Side chain replacements in a minibinder against ribonuclease P protein component 2

An exposed leucine on a helix, flanked by polar side chains and lying near a strip of hydrophobic strand residues, marks this site on ribonuclease P protein component 2 from Ferroglobus.

Target sequence: MRSYERLTSSFKGKKRYIALEFIGDREISREEIYEKLKEQLLELYGEFGYADFRIIQFRDNKGIISVKLRDLEKTKNAITLISDVNGTKVVPVILGVSGTIRSCRRKYLGGD

Starting minibinder, 69 residues: MFKKAKKKIKKYFKEGKRDEIVSELRSIFREGGEEYAQRLISQILLEVYKKKDDKLYDAIKKAFKKVLQ

A model of the two together, with the target as the first chain:
Amino acid sequence: MRSYERLTSSFKGKKRYIALEFIGDREISREEIYEKLKEQLLELYGEFGYADFRIIQFRDNKGIISVKLRDLEKTKNAITLISDVNGTKVVPVILGVSGTIRSCRRKYLGGD
Amino acid sequence: MFKKAKKKIKKYFKEGKRDEIVSELRSIFREGGEEYAQRLISQILLEVYKKKDDKLYDAIKKAFKKVLQ
């Protein structure tokens, strides 16, 4: 393998996993969160508001977002600034960030 | 640090000093970096929400947006 990085996350783009919750009076769908986060990124950053993120899971207003490491901080900022989703007021809570989905689930979405 | 930041922000808000809230958030970014500032600001926002202080909540979000832009 010439100057390839060893088949590491740097070669394929490192990812981070954001665990989050939306406090609100109704269940917000995965599709609603996706569109709202995309909208919020553009509102906050304009032409630089693109972020490579994907909803891994979202149920009962808690979930995990996968995002490229280079987009982590702006995505966290955009989440923090979300105030409503389709007319429902929400309060975003970032529960934590991890390097794997398994760690993210265990640390931040563990049962009660 | 968290208590001091929250206390300053509440004081400035009560005094109508919105620009000083922005300055305090910028100071937090400068001293602690982005990850620390995000955590601290998120904690303050959640606590203010739990106390149902909607006006202060909104003011902090507006100041945070100004810092980010």
């Amino acid at each position: 393998m010439r100057s390839y990085e060893r088949l590491t996350s740097s070669f394929k783009g490192k990812k981070r996993y954001i665990a989050l919750e939306f406090i609100g009076d109704r269940e917000i769908s995965r599709e609603e969160i996706y569109e709202k986060l995309k909208e919020q990124l553009l509102e906050l950053y304009g032409e630089f508001g693109y972020a490579d993120f994907r909803i891994i899971q979202f149920r009962d207003n808690k979930g995990i977002i996968s995002v490229k490491l280079r987009d982590l901080e702006k995505t966290k900022n955009a989440i923090t600034l979300i105030s409503d989703v389709n007319g429902t007021k929400v309060v975003p809570v970032i529960l934590g960030v991890s390097g794997t989905i398994r760690s993210c689930r265990r640390k931040y979405l563990g049962g009660d | 640090m968290f208590k001091k930041a929250k206390k300053k922000i509440k004081k400035y808000f009560k005094e109508g000093k919105r620009d000083e809230i922005v300055s305090e958030l910028r100071s937090i970014f400068r001293e602690g970096g982005e990850e620390y500032a995000q955590r601290l600001i998120s904690q303050i926002l959640l606590e203010v929400y739990k106390k149902k202080d909607d006006k202060l909540y909104d003011a902090i979000k507006k100041a945070f947006k100004k810092v980010l832009q």

That leucine, target L81, lay against the binder's fourth helix, while the third helix ran from target E73 across to target I23 and V91. Every structure and effect on binding here was computed rather than measured. Each step was made on the best design so far, called the template.

Step 1, E34T, was predicted to make the binder hold the target no differently. Threonine removed a negative charge beside target E73 and still packed against it, but gave up a hydrogen bond to target N77. The two effects may have cancelled, and the template stayed unchanged.

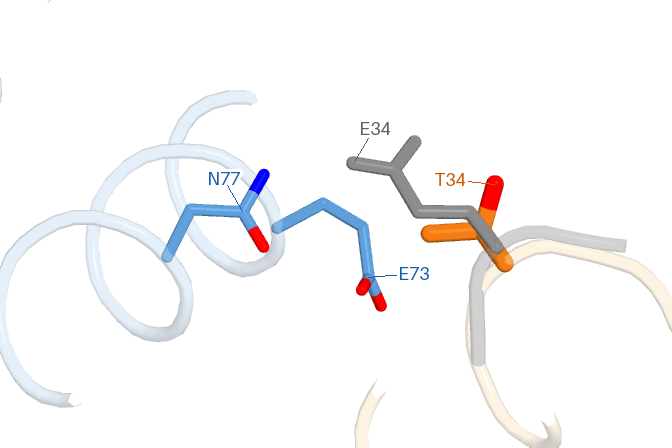
E34T beside target E73 and N77, with the old side chain gray, the new one orange and target residues blue. Here and below, any dashes link polar atoms that lie close in one sampled model; the text follows the consensus of the predictions, so the two can differ.

Carrying E35T, I44L, V48A and Y57F, the modelled complex in step 2 appeared more stable than the template. Binder T35 formed a hydrogen bond to target K76, which the glutamate had only grazed. Binder F57 kept the tyrosine's packing against target V91 and added target S83 and K89. Binder positions 44 and 48 made no steady contact before or after. Elsewhere, binder I41 settled against target T80, binder L46 shifted from target V93 to I23 and V91, and some hydrogen bonds were lost. No single replacement could take the credit, and all four entered the template.

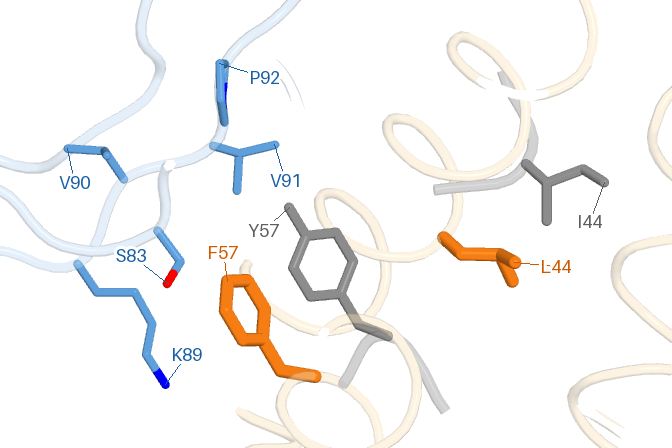
Y57F and I44L, with target S83, K89 and V91.

As a result of F64K in step 3, much predicted affinity was lost. Binder F64 had covered target N77, T80 and L81, and with lysine the binder could not be placed reliably. A flexible, charged side chain was probably a poor substitute for a ring over that leucine.

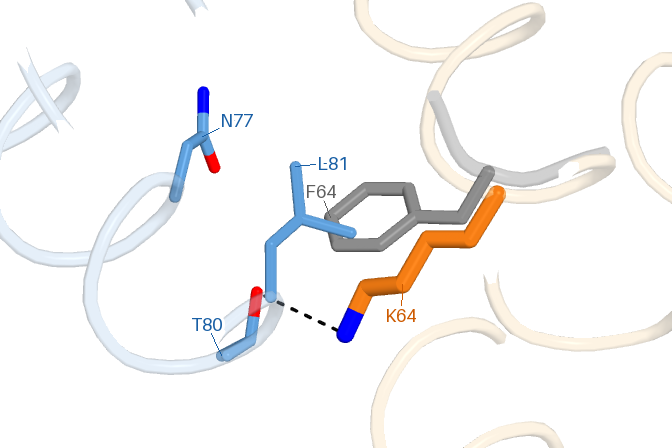
F64K with target N77, T80 and L81.

In step 4, T35Y, I41Q, L45F and F64L seemed strongly unfavorable to predicted binding. Binder Y35 lost the hydrogen bond to target K76, and binder L64 retained only target L81 from the ring's footprint. Binder Q41 added a hydrogen bond to target T80, while binder F45 stayed marginal. Target K76 also traded its contacts with binder Q38 for a salt bridge to binder E34. The losses apparently outweighed the gains.

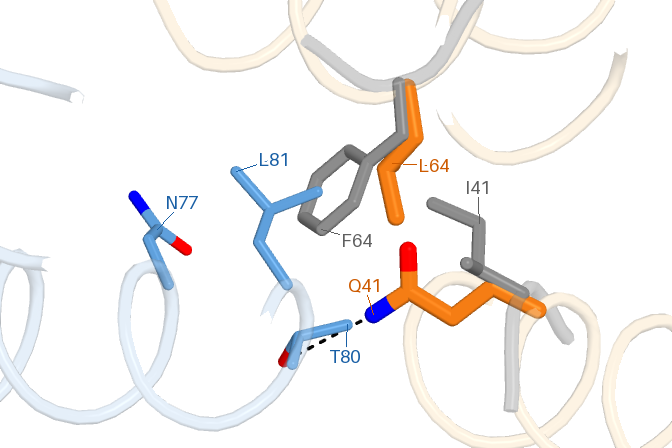
F64L and I41Q, with target N77, T80 and L81.

Step 5, L46E, was predicted to make the design bind far worse. Leucine had rested against target I23 and V91, whereas glutamate reached only I23. The likely cost was putting a carboxylate on a hydrophobic strand surface, where it would shed water without gaining a partner.

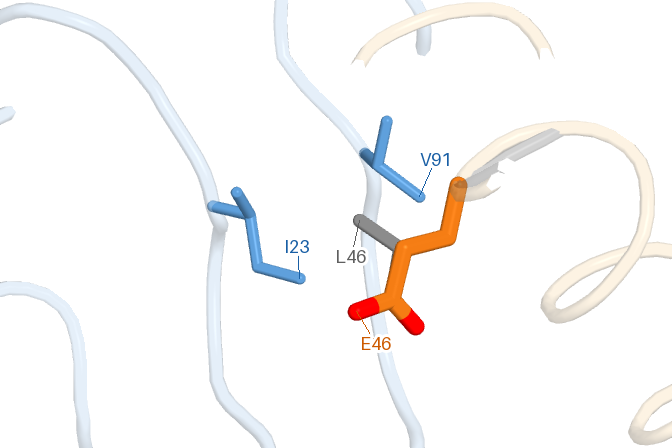
L46E with target I23 and V91.

With T35L, K61L, F64Q and K65Q in step 6, the modelled complex appeared far less stable than the template, and no dependable arrangement emerged. The old residues had supplied hydrogen bonds to target K76 and S83, the ring over target L81 and a salt bridge to target E43. Losing binder F64 could have been enough, judging by step 3, but it was not isolated here.

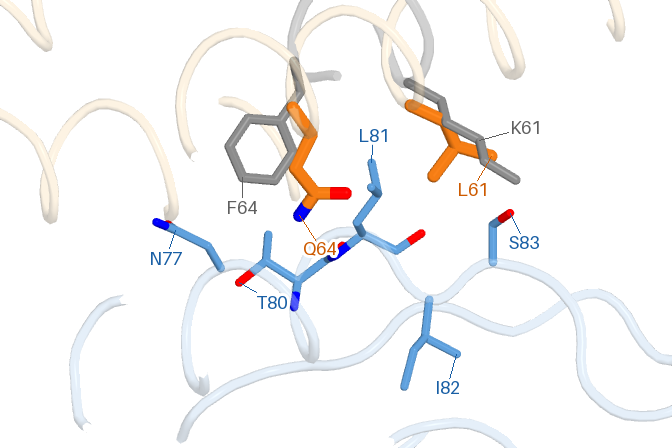
F64Q and K61L laid onto the template's pose, with target T80, L81 and S83.

Following Y49F, F64L, K65I and L68Q in step 7, predicted affinity fell sharply, and the binder's position became uncertain. Binder Y49 had hydrogen bonded to target D25, which a phenylalanine side chain cannot do. The other three replacements altered the face covering target L44, N77 and L81, plausibly weakening its packing.

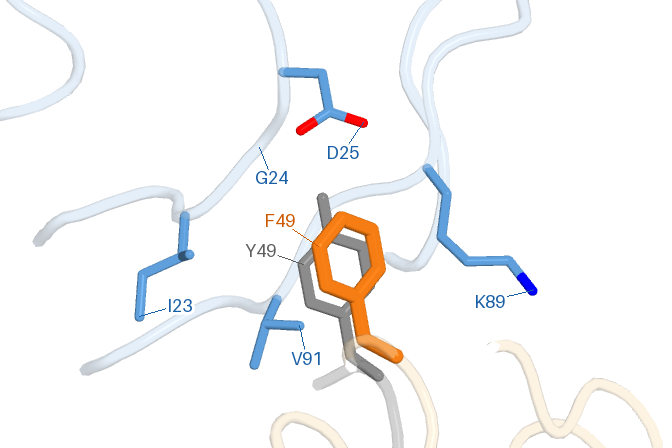
Y49F with target I23, D25, K89 and V91.

Placed in the template at step 8, E34A seemed unfavorable to predicted binding. Alanine removed the like charge near target E73 but hardly reached that residue. Since threonine had kept the packing and been tolerated, contact here seemed to matter more than relief from repulsion.

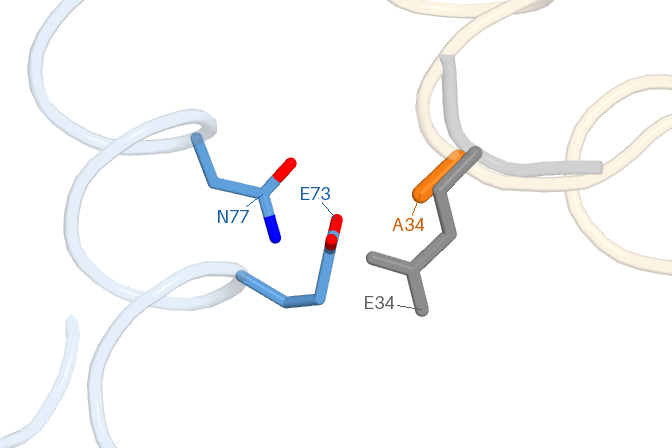
E34A with target E73 and N77.

Step 9, S42T, was predicted to make the design bind better. Serine had only brushed target T80, V91 and P92, while threonine packed against target V93. Its extra methyl group probably filled a small gap over the strand without sacrificing the hydroxyl. T42 joined the template.

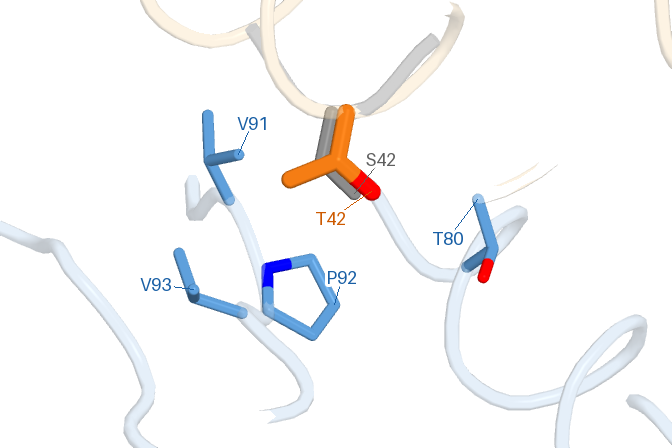
S42T with target T80, V91, P92 and V93.

Carrying F29N, L45I, L46E and Y49F, the modelled complex in step 10 looked much less stable than the template. Binder E46 again lost target V91, binder F49 kept its packing but lost the bond to target D25, and binder N29 made no steady contact. Binder Q38 also lost hydrogen bonds to target E73 and K76. New contacts, including binder I45 against target V91, did not compensate. L46E was a likely contributor, given step 5.

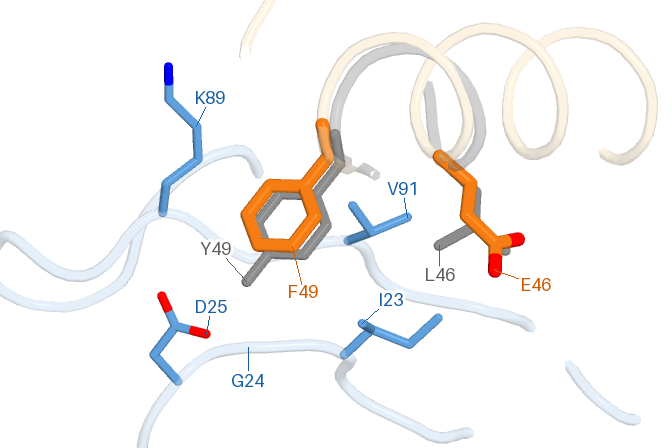
Y49F and L46E, with target I23, D25 and V91.

As a result of E34H in step 11, predicted affinity was neither gained nor lost. Histidine packed against target E73, as glutamate and threonine had, again suggesting that reach counted for more than charge. The template kept E34.

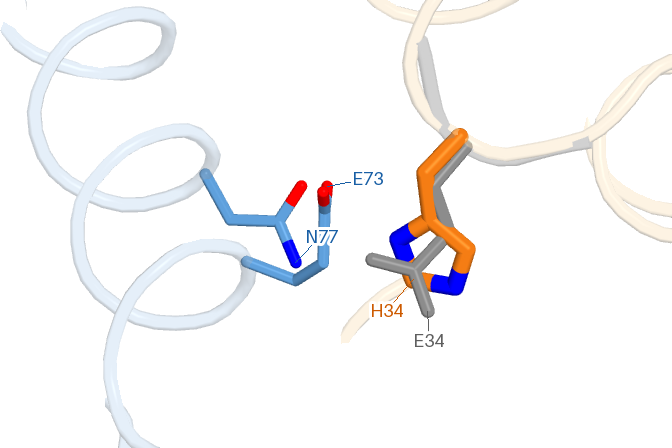
E34H with target E73 and N77.

In step 12, D54E, F57Y, F64D and L68E seemed highly unfavorable to predicted binding, leaving no trustworthy pose. Binder D54 had formed a salt bridge with target K89, which binder F57 also touched. The more drastic change put acids where binder F64 and L68 had covered target L81 and L44. Burying those charges near target E43 would probably be costly.

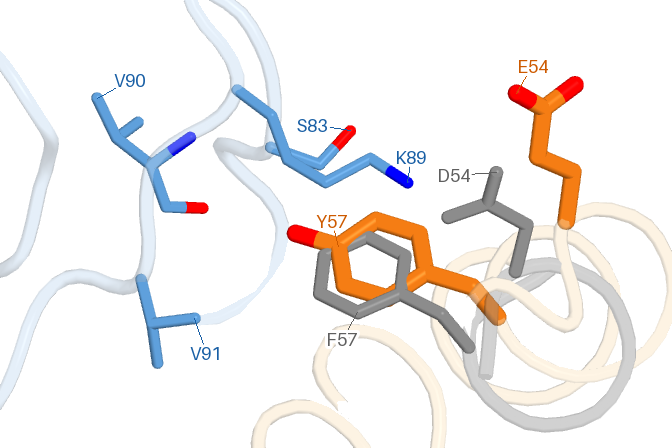
F57Y and D54E laid onto the template's pose, with target S83, K89 and V91.

Step 13, combining L45F, L46F, Y49S and L68F, was predicted to make the design bind far worse. Serine removed the ring that had lain against target I23, K89 and V91, and three leucines became bulkier. A cavity or crowding was plausible, but without a reliable pose the contacts could not settle it.

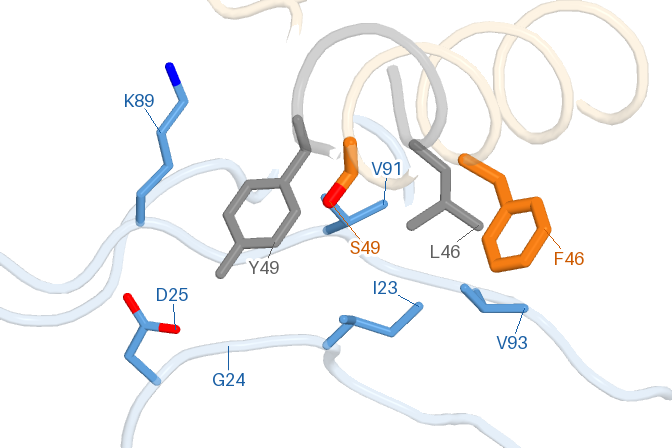
Y49S and L46F, with target I23, D25, V91 and V93.

With Q38A, D54S, F57Y and K65R in step 14, the computed complex appeared far less stable than the template and had no well-defined geometry. Alanine could not reproduce binder Q38's hydrogen bonds to target E73, K76 and N77, nor serine the salt bridge to target K89. Those losses were likelier causes than the two conservative replacements, though none was tested alone.

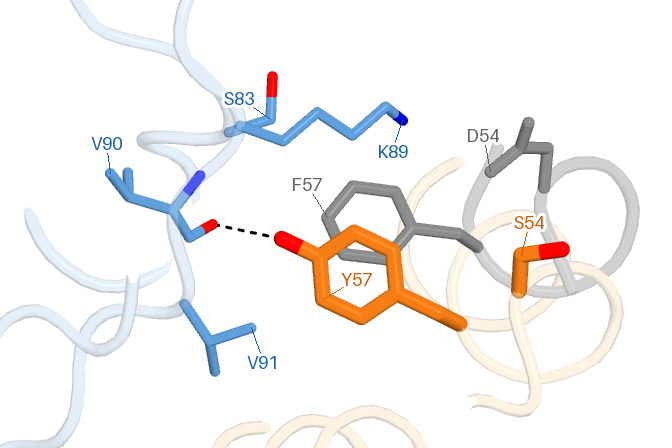
F57Y and D54S, with target S83, K89 and V91.

After E34K, L45M, Y49E and L68Y in step 15, predicted affinity dropped steeply, and the binder could not be positioned with confidence. Lysine might have complemented target E73, but binder E49 replaced a packed ring with an acid near target D25. Binder Y68 also brought extra bulk to where leucine had met target L44.

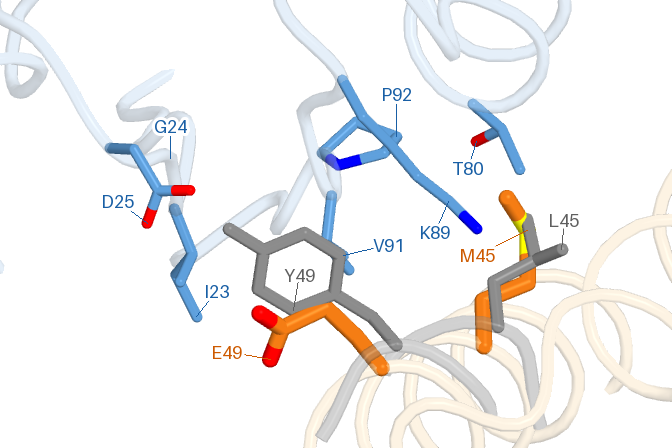
Y49E and L45M, with target I23, D25, T80 and V91.

In step 16, K61N seemed inconsequential for predicted binding. Lysine had packed against and hydrogen bonded to target S83, and asparagine bonded to the backbone of target L81 instead. It looked like an even trade, and the template kept K61.

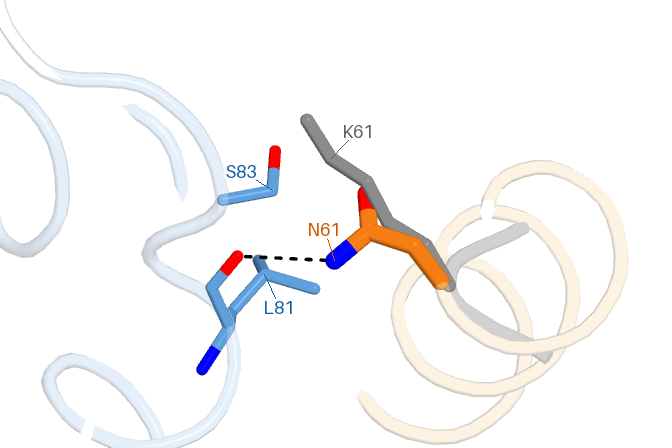
K61N with target L81 and S83.

Step 17, combining F29L, L45K, K61N and K65F, was predicted to make the design bind better. Binder K45 hydrogen bonded to the backbone of target T80 and I82, where leucine had made little contact with the target. Binder F65 gave up the salt bridge to target E43 but packed against target E43, L44 and L81. Binder N61 bonded to target L81's backbone and, along with binder L68, packed against that residue. Binder L29 made no steady contact. Fuller burial of the target leucine and the new backbone bonds plausibly explained the gain, though credit belonged to the set. All four were kept.

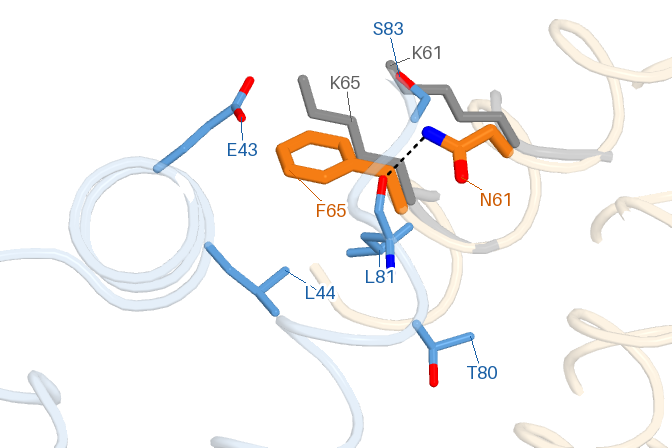
K65F and K61N, with target E43, L44, L81 and S83.

That design was the overall best, combining the replacements from steps 2, 9 and 17. It was predicted to bind far better than the start, with a confidently modelled interface.

Final sequence: MFKKAKKKIKKYFKEGKRDEIVSELRSILREGGETYAQRLITQLKLEAYKKKDDKLFDAINKAFFKVLQ

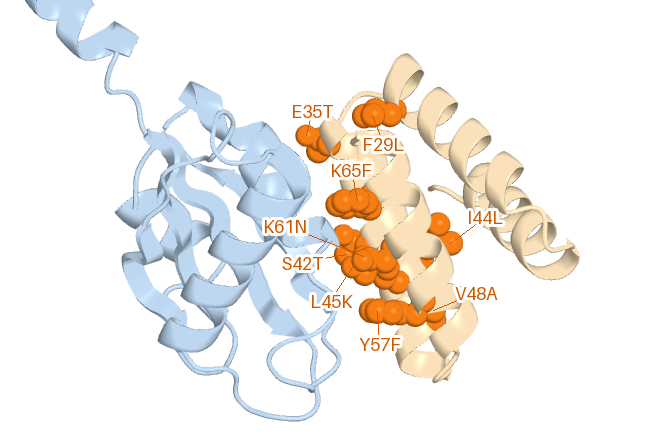
The final complex, with the target pale blue, the binder pale orange and side chains that differ from the start as orange spheres.

The predictions favored a binder covering two hydrophobic patches: binder F64, F65 and L68 over target L81 and L44, and binder T42, L46, Y49 and F57 over target I23, V91 and V93. Single replacements gave the clearest support for phenylalanine at 64, leucine at 46 and threonine at 42. Around these patches, on evidence from grouped replacements, they favored polar partners: binder T35 and Q38 near target K76, the binder Y49 hydroxyl at target D25, binder D54 at target K89, and binder K45 reaching the target backbone. Binder position 61 accepted lysine or asparagine, and position 34 accepted each tested side chain that still packed against target E73. The predictions argued against trimming binder position 34 to alanine and, most strongly, against putting charge at 46 or 64.